Changing an antibody's interface with acylphosphatase

The target was acylphosphatase, a small enzyme that hydrolyses acyl phosphates. Its sequence: MRLTALVSGHVQGVGYRLFVQRYARDLGLHGYAENLSDGKVEVIAEGDEDALNRLLHWLRRGPPHARVQAVDTQYSEETGLREFHIY

The binder was an antibody Fv, which began as: VH: QVQLQQSGPRLVRPSQTLSLTCAISGDSVSGAFVFWSWIRQSPSRGLEWLGRTQYDDEWFNDYAVSVKSRITVNPDTSRNQFTLQLNSVTPEDTALYYCARWTPFVEGDDGPGTEYWGQGTLVTVSS VL: QSALTQPASVSGSPGQSITISCTGTSSNIGSSSNINWYQQHPDKAPKVLLYEVNKRPSGVSSRFSGSKSGNTASLTISGLQAEDQADYHCSSKTSSGKTVFGGGTKLTVL

The two are predicted to dock like this:
């Protein structure tokens, strides 16, 4: 299963992508977290549905210095991404 | 300075429930961003991750496939501890049991948080 | 049987380099960046030596290095010292977020 998430708020420059990478890797998920030019973070994660739902909890929380205002999500079929990267 | 102190019986009869406690000082069992785990070690199987609990607005548990039908990990916030219960034990469950604290993220990018392990409890399952 | 395969023992002399292998499958080592190495001295709990394939926690010597190729992760110890005599374990996350370990390798320093 694939989760596509767009994260809004004060989420760039606060360790958000590293936070997401560490928890995604702990959950066995593959994909990436990427800063977008509009200030949002895009998260693409693929793997087990229960793991994706747990990642979504982390996406909504964020690291201590982030302020997550919204997490817009879509689920789709996975494409076979490997590892979990930051862009 | 996080410390994990284990307690529990060293001998358990087959078919009974193995129950171990890990008491926490220097941190909270319901603390954000951390996992509380049980791992065991035997000569025949080496290290074996059994399961973990974590708090994030609610409790989340995750268990190894090999023990999922028999295991429960229970947090106890009032005593600041977590327990392992393993039902229907056999001699194959004889092992050195560890509790551990782990966090994937530490502010400042020092890598995964420092692992803290309990002292270990050797449990023998025998008649 | 352990989910990851390690040699049962390895030996070396002081000053040599040695490598310990850890072989899994495409569903664990082959697809995961969450691969750890642990050092365990007798009667002690394991300690993290490397995490995320090749990263060292603070206080771990640069003599320890890690790599991964395909379904095999490797720990290399250079400049072998007597205190390196210990058991070494590898671990990986699976595609379902579980942790699996290798069977362990006893390193003897001659």
């Amino acid at each position: 299963m694939r989760l596509t998430a767009l994260v809004s708020g004060h989420v760039q420059g606060v360790g958000y992508r590293l936070f997401v990478q560490r928890y995604a890797r702990d959950l066995g998920l593959h994909g990436y977290a990427e800063n977008l030019s509009d200030g949002k973070v895009e998260v693409i994660a693929e793997g087990d549905e229960d793991a994706l739902n747990r990642l979504l909890h982390w996406l909504r929380r964020g690291p201590p210095h982030a302020r997550v205002q919204a997490v817009d999500t879509q689920y789709s079929e996975e494409t076979g991404l490997r590892e979990f990267h930051i862009y | 300075q996080v410390q994990l102190q284990q307690s529990g019986p060293r001998l358990v009869r087959p078919s009974q429930t193995l129950s171990l406690t890990c008491a926490i000082s220097g941190d909270s069992v319901s603390g954000a961003f951390v996992f509380w785990s049980w791992i065991r070690q035997s000569p025949s199987r080496g290290l074996e991750w059994l399961g973990r609990t974590q708090y994030d607005d609610e409790w989340f548990n995750d268990y190894a496939v090999s023990v999922k039908s028999r295991i429960t990990v229970n947090p106890d916030t009032s005593r600041n501890q977590f327990t392992l219960q393993l039902n229907s034990v056999t001699p194959e469950d004889t092992a050195l049991y560890y509790c551990a604290r782990w966090t994937p993220f530490v502010e400042g990018d020092d890598g995964p948080g420092t692992e803290y392990w309990g002292q270990g409890t050797l449990v023998t399952v025998s008649s | 049987q352990s989910a990851l395969t390690q040699p049962a023992s390895v030996s070396g002399s002081p000053g040599q380099s040695i490598t310990i292998s850890c072989t899994g499958t495409s569903s664990n080592i082959g697809s995961s960046s969450n691969i750890n190495w642990y050092q365990q001295h007798p009667d002690k709990a394991p300690k993290v030596l490397l995490y995320e394939v090749n990263k060292r926690p603070s206080g771990v010597s640069s003599r320890f290095s890690g790599s991964k190729s395909g379904n095999t992760a490797s720990l290399t110890i250079s400049g072998l010292q007597a205190e390196d005599q210990a058991d070494y374990h590898c671990s990986s996350k699976t595609s379902s977020g579980k942790t699996v370990f290798g069977g362990g390798t006893k390193l003897t320093v001659l």

The site centred on two helices, where aromatic F19, Y23 and W58 lay among charged R22, R25, D26, R54 and R61, with loops around them. Target residues carry no prefix here, while H: and L: mark the antibody's heavy and light chains, each numbered sequentially. Nobody measured binding; every structure and effect came from a predictive model. Each step was made on the best design so far, the reference, and compared with it.

The first step was H:F105L/H:D109I in CDR-H3. H:F105 lay against L18, F19, R22, Y23 and P63, whereas H:D109 had no lasting contact. Predicted affinity was lower. Leucine packed against F19 and P64, and isoleucine found no partner, so lost aromatic coverage may have mattered.

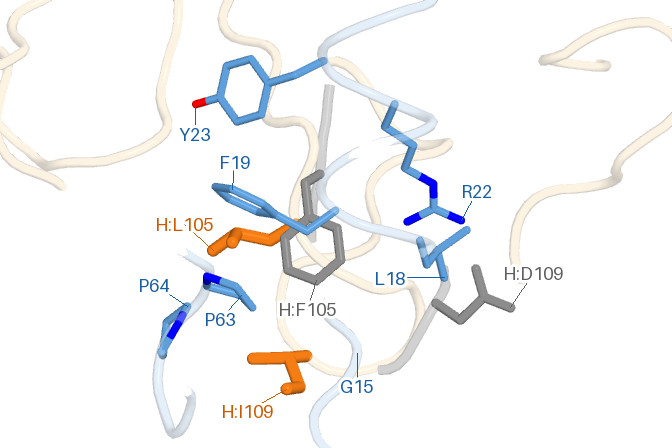
H:F105L/H:D109I near F19, R22 and Y23, with old side chains gray, new ones orange and target residues blue. Each close-up shows one of several predicted models, with close polar atoms joined by dashes; the text follows the consensus of the predictions, so the two can differ.

Next came H:D56E/L:E52Y/L:S95T. H:D56 paired with R61, L:E52 paired with R22 and R25, and L:S95 grazed G28 and D48. The modelled interface deteriorated. In a shifted pose, H:E56 met Y23 and W58, L:Y52 met R25 and E83, and L:T95 met D48. H:F33 lost its packing against W58 and R61, a possible cause.

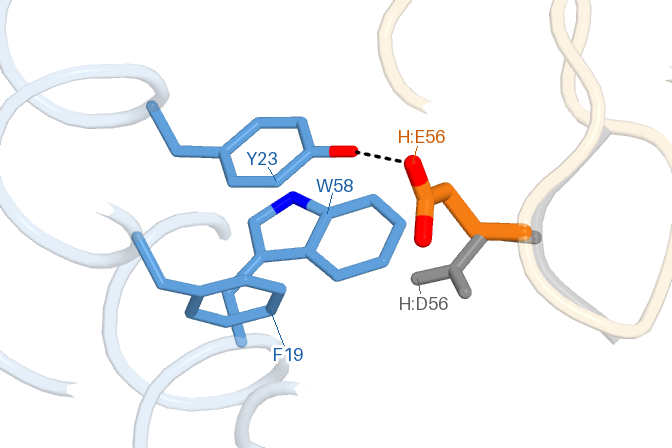
H:D56E near F19, Y23 and W58, with the old binder laid onto the new pose.

H:E107N/L:K93G changed a hydrogen-bond partner of H65 and a CDR-L3 lysine salt-bridged to D26. The modelled interaction got much weaker. Neither replacement kept a steady contact. Losing the charge pair probably hurt, though the changes were not separated.

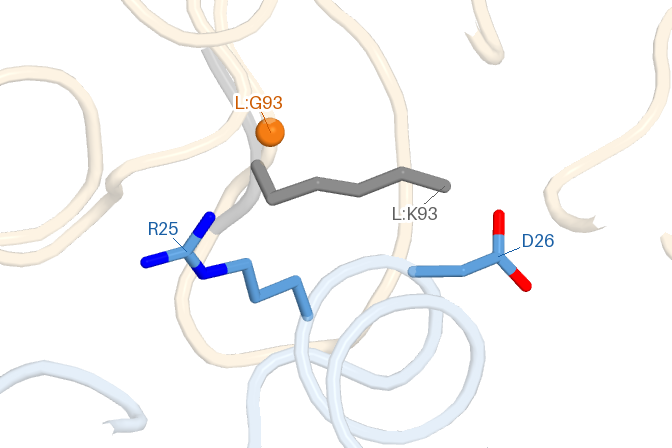
L:K93G beside R25 and D26.

In H:R52A/L:Y51T/L:K93R, both original basic residues paired with D26, while the framework tyrosine brushed R22. Predicted affinity was far lower. No reliable pose emerged, leaving disrupted pairing at D26 as only a guess.

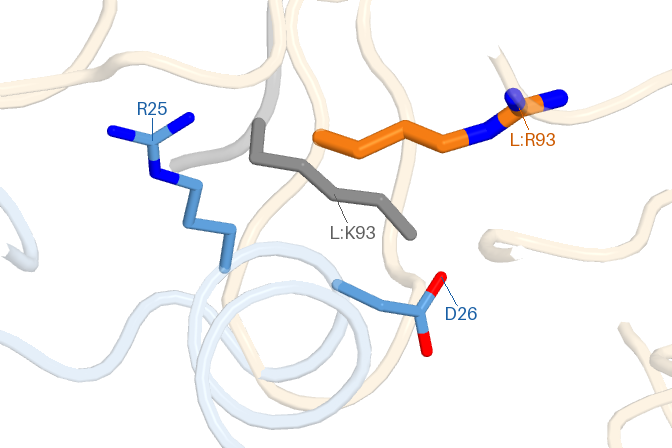
L:K93R near R25 and D26, laid onto the earlier pose.

H:Q54Y changed a CDR-H2 glutamine resting on W58. Predicted affinity stayed about the same, and the reference stood. Tyrosine kept that contact and hydrogen-bonded to R54, apparently with little net benefit.

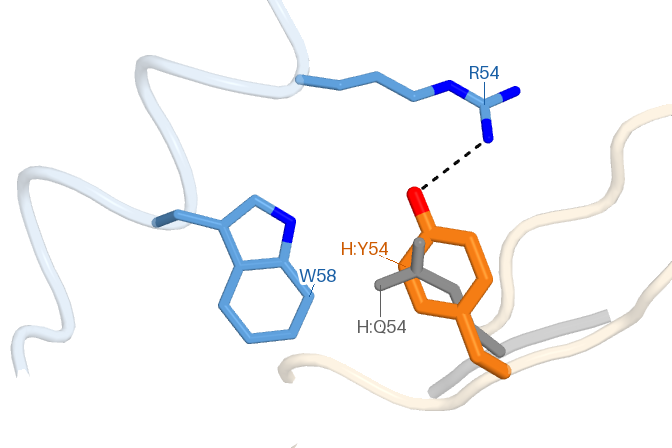
H:Q54Y beside R54 and W58.

H:F105Y/H:G111E/L:S33D involved the ring over L18 and F19, a glycine grazing R22, and a CDR-L1 serine touching R25 and E83. The modelled interface improved, and this became the reference. H:Y105 retained L18, F19 and P63, while H:E111 hardly engaged. L:D33 gained a salt bridge to R25 and a hydrogen bond to the F84 backbone. These plausibly outweighed repulsion from E83, although no change was isolated.

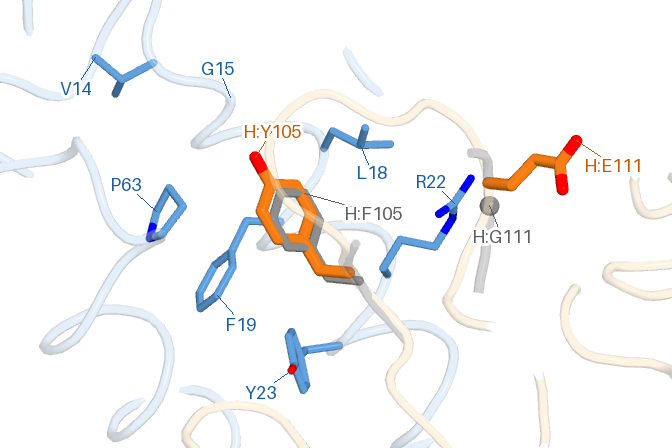
H:F105Y/H:G111E near L18, F19, R22 and P63.

H:Q54Y/L:S31G revisited the glutamine on W58, along with a serine whose backbone bonded to H30. Predicted affinity was higher, and both changes were carried forward. Tyrosine again reached R54, and glycine added a backbone-to-backbone hydrogen bond with E83. Since tyrosine alone had been neutral, glycine's flexibility may have helped, but the background had changed too.

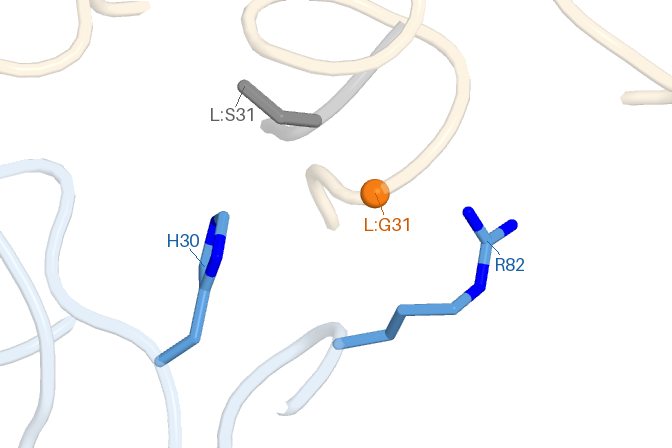
L:S31G beside H30 and R82.

H:P104D replaced a CDR-H3 proline that nestled against R22 and Y23, its backbone bonded to R22. The modelled interface deteriorated sharply. The complex could not be placed with confidence; perhaps the loop needed proline's rigidity and nonpolar ring.

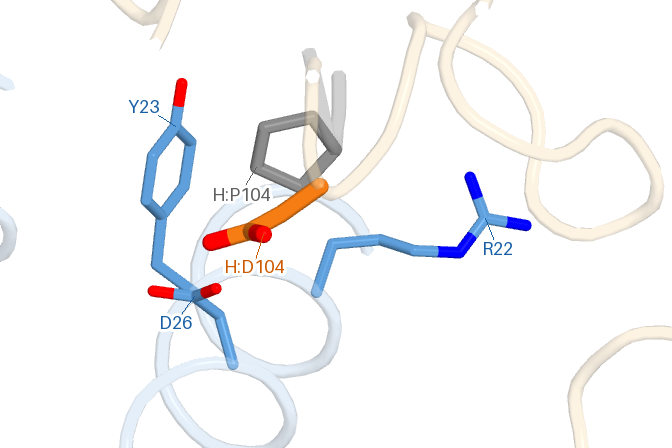
H:P104D near R22, Y23 and D26, laid onto the earlier pose.

L:G30E/L:D33N/L:N34Y altered CDR-L1, where the glycine backbone bonded to R82 and the other residues held R25. The modelled interaction got weaker. L:E30 touched R82 and L:Y34 spread across R25, G28, L29 and H30, but L:N33 kept only E83. The added packing apparently failed to repay the lost salt bridge.

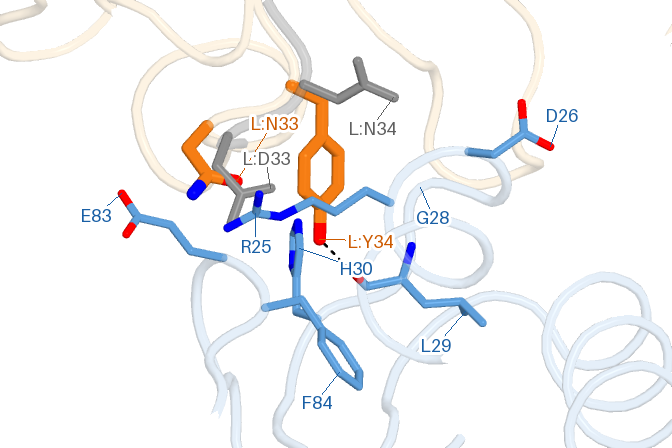
L:D33N/L:N34Y among R25, H30, E83 and F84.

H:P104E returned to the proline against R22 and Y23. Predicted affinity was much lower. As with aspartate, there was no dependable pose, suggesting that nearby R22 did not make this a place for an acid.

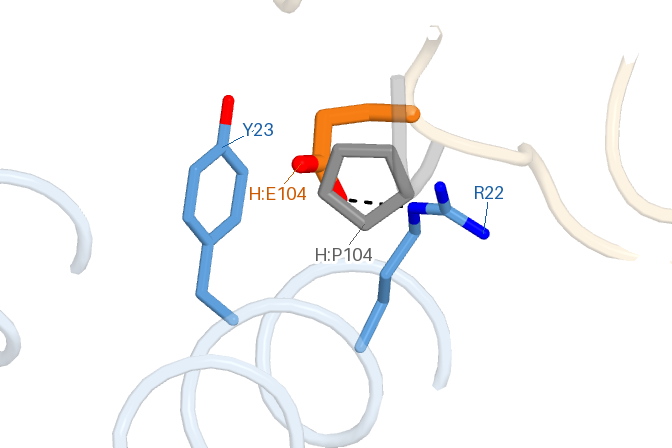
H:P104E beside R22 and Y23.

Then came H:Y54V/H:T103Y/L:G31Y. H:Y54 contacted R54 and W58, H:T103 skimmed Y23, and L:G31 bonded to H30 and E83. The modelled interaction became far weaker. Valine kept only W58, H:Y103 remained marginal, and L:Y31 engaged G28 and H30 but lost E83. The missing hydrogen bonds to R54 and E83 may both have contributed.

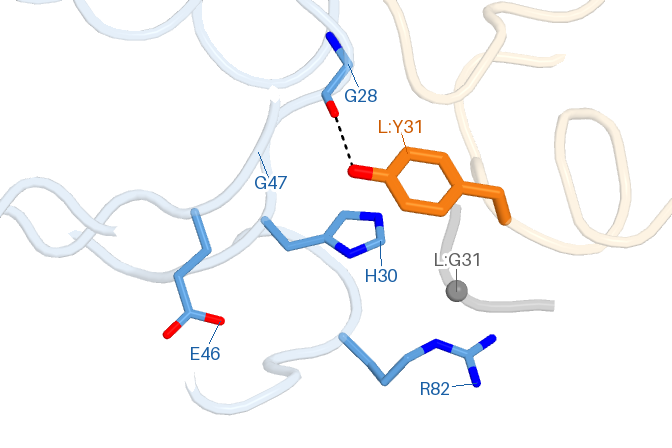
L:G31Y near G28, H30 and R82.

H:F60Q/H:E111M/L:S96K changed a ring lying on R54, a glutamate grazing R22, and a serine grazing L27 and D48. Predicted affinity came out lower. The H:M111 backbone bonded to R22 and L:K96 paired with D48, but H:Q60 scarcely reached R54. The ring's packing may have been worth more than those gains.

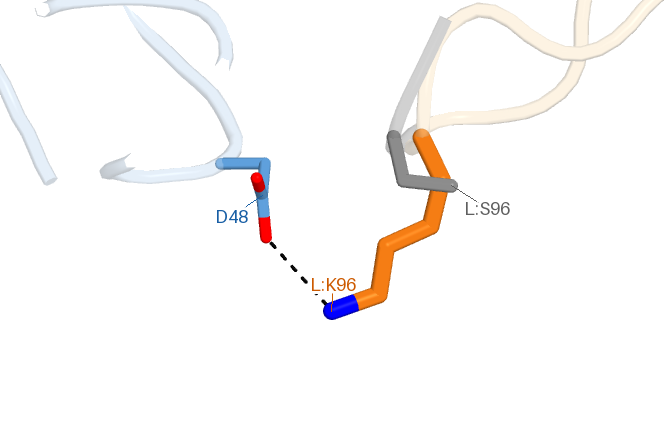
L:S96K beside D48.

Before H:Y54M/H:D56P, both positions touched W58, with tyrosine also bonding to R54 and aspartate pairing with R61. The modelled interface deteriorated greatly. Methionine retained only W58, and proline made no stable contact. Proline may also have distorted CDR-H2.

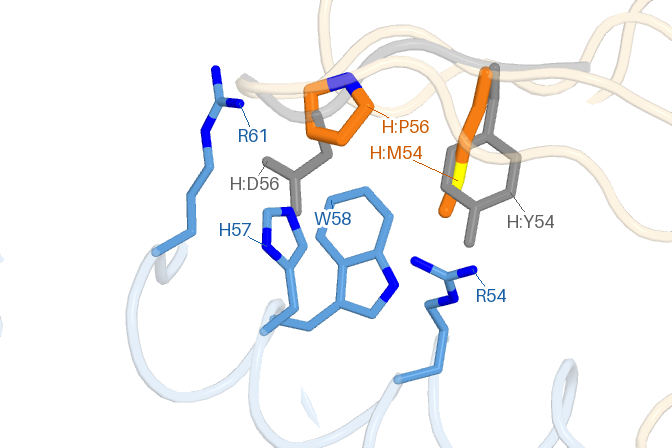
H:Y54M/H:D56P near R54, H57, W58 and R61.

L:K93E changed just the lysine that held D26 by its side chain and backbone. The modelled interaction got far weaker. Glutamate now sat beside another acid, and light-chain contacts with R25 and E83 were lost elsewhere. Turning attraction into repulsion was the likely cause.

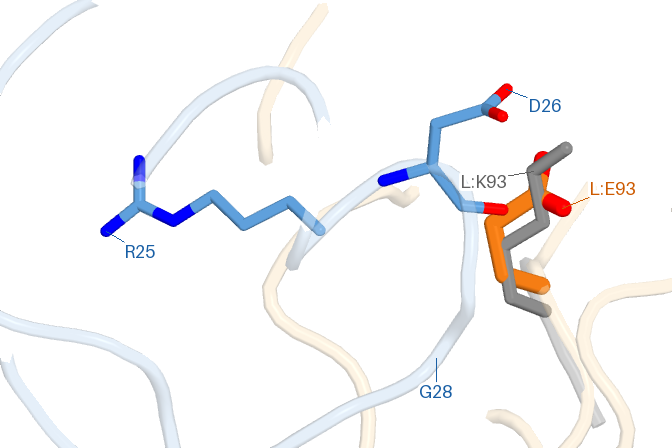
L:K93E near R25, D26 and G28.

L:E52W replaced the CDR-L2 glutamate salt-bridged to R22 and R25. Predicted affinity was essentially unchanged, so the reference remained. Tryptophan lay against both arginines, and L:K55 no longer crowded them with its positive charge, which may have offset the lost salt bridges.

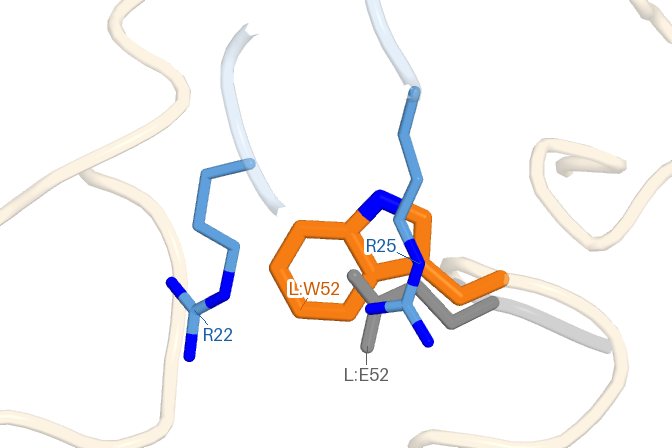
L:E52W beside R22 and R25.

H:Y54E/H:P104F/L:G30R involved the tyrosine on R54 and W58, the proline on R22 and Y23, and the glycine bonded to R82. The modelled interface deteriorated. H:E54 bonded to Y23 and W58, and H:F104 covered F19, Y23 and W58. However, H:F33 lost Y23 and R61, and L:R30 faced the like charge of R82; either could have contributed.

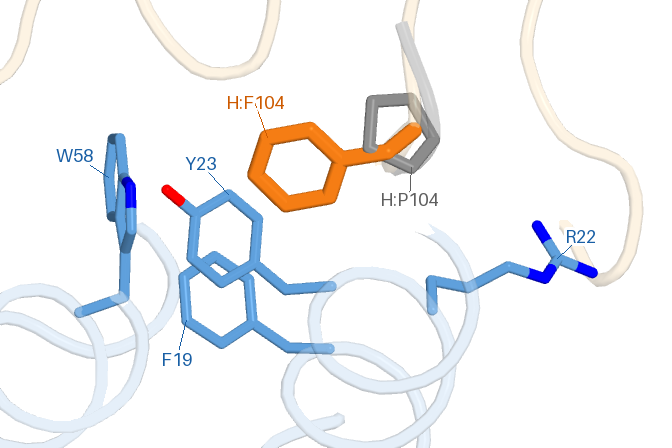
H:P104F among F19, R22, Y23 and W58.

H:D56L changed the aspartate that touched W58 and paired with R61. The modelled interaction got stronger, giving a new reference. Leucine packed against H57, W58 and R61, while neighbouring H:D57 gained a hydrogen bond to H57. The rings and arginine's hydrocarbon stem probably suited a nonpolar partner better than a charged one.

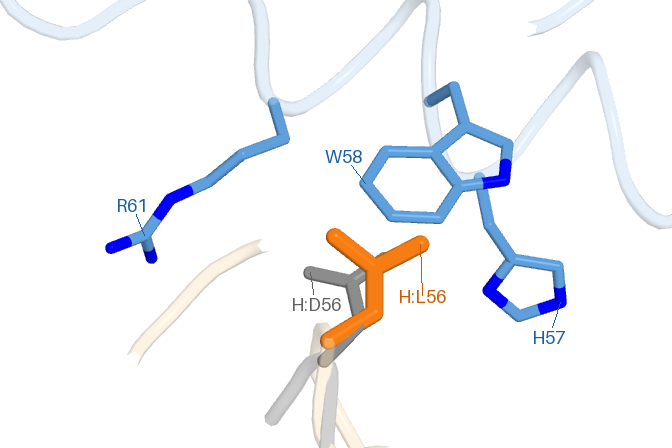
H:D56L against H57, W58 and R61.

That design was the best overall, carrying H:Q54Y/H:D56L/H:F105Y/H:G111E/L:S31G/L:S33D, with predicted affinity far higher than at the start and a confidently modelled interface. Its sequence: VH: QVQLQQSGPRLVRPSQTLSLTCAISGDSVSGAFVFWSWIRQSPSRGLEWLGRTYYLDEWFNDYAVSVKSRITVNPDTSRNQFTLQLNSVTPEDTALYYCARWTPYVEGDDEPGTEYWGQGTLVTVSS VL: QSALTQPASVSGSPGQSITISCTGTSSNIGGSDNINWYQQHPDKAPKVLLYEVNKRPSGVSSRFSGSKSGNTASLTISGLQAEDQADYHCSSKTSSGKTVFGGGTKLTVL

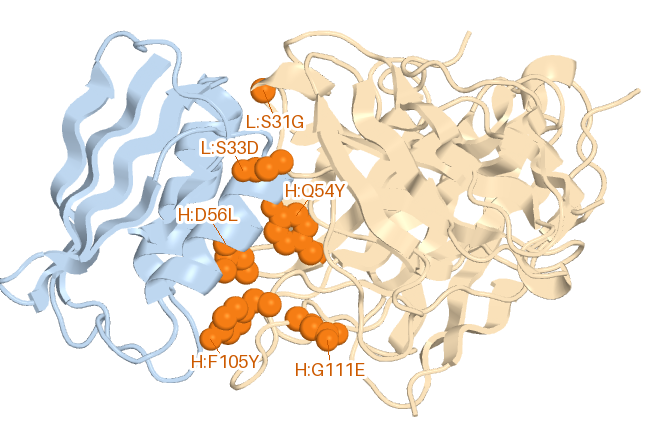
The whole final complex, with the target pale blue, the binder pale orange and side chains differing from the start as orange spheres.

So what did this target want? On its aromatic patch, the predictions favored close packing: a ring at H:105 over L18 and F19, proline at H:104 against R22 and Y23, and leucine at H:56 beside W58. H:F33 and H:F35, never varied, also covered this patch, while H:Y54 and H:F60 reached R54.

Around the charged residues, the predictions favored lysine at L:93 facing D26, accompanied by H:R52. Aspartate at L:33 facing R25 and glycine at L:31 also looked useful, though only combined changes supported them. L:52 accepted either glutamate or tryptophan.

The predictions argued against acids at H:104 or L:93 and, less directly, against proline at H:56 or bulky replacements for the CDR-L1 glycines. They favored judging each salt bridge by its surroundings: reversing the charge facing D26 was very costly, whereas trading the one facing R61 for packing raised predicted affinity.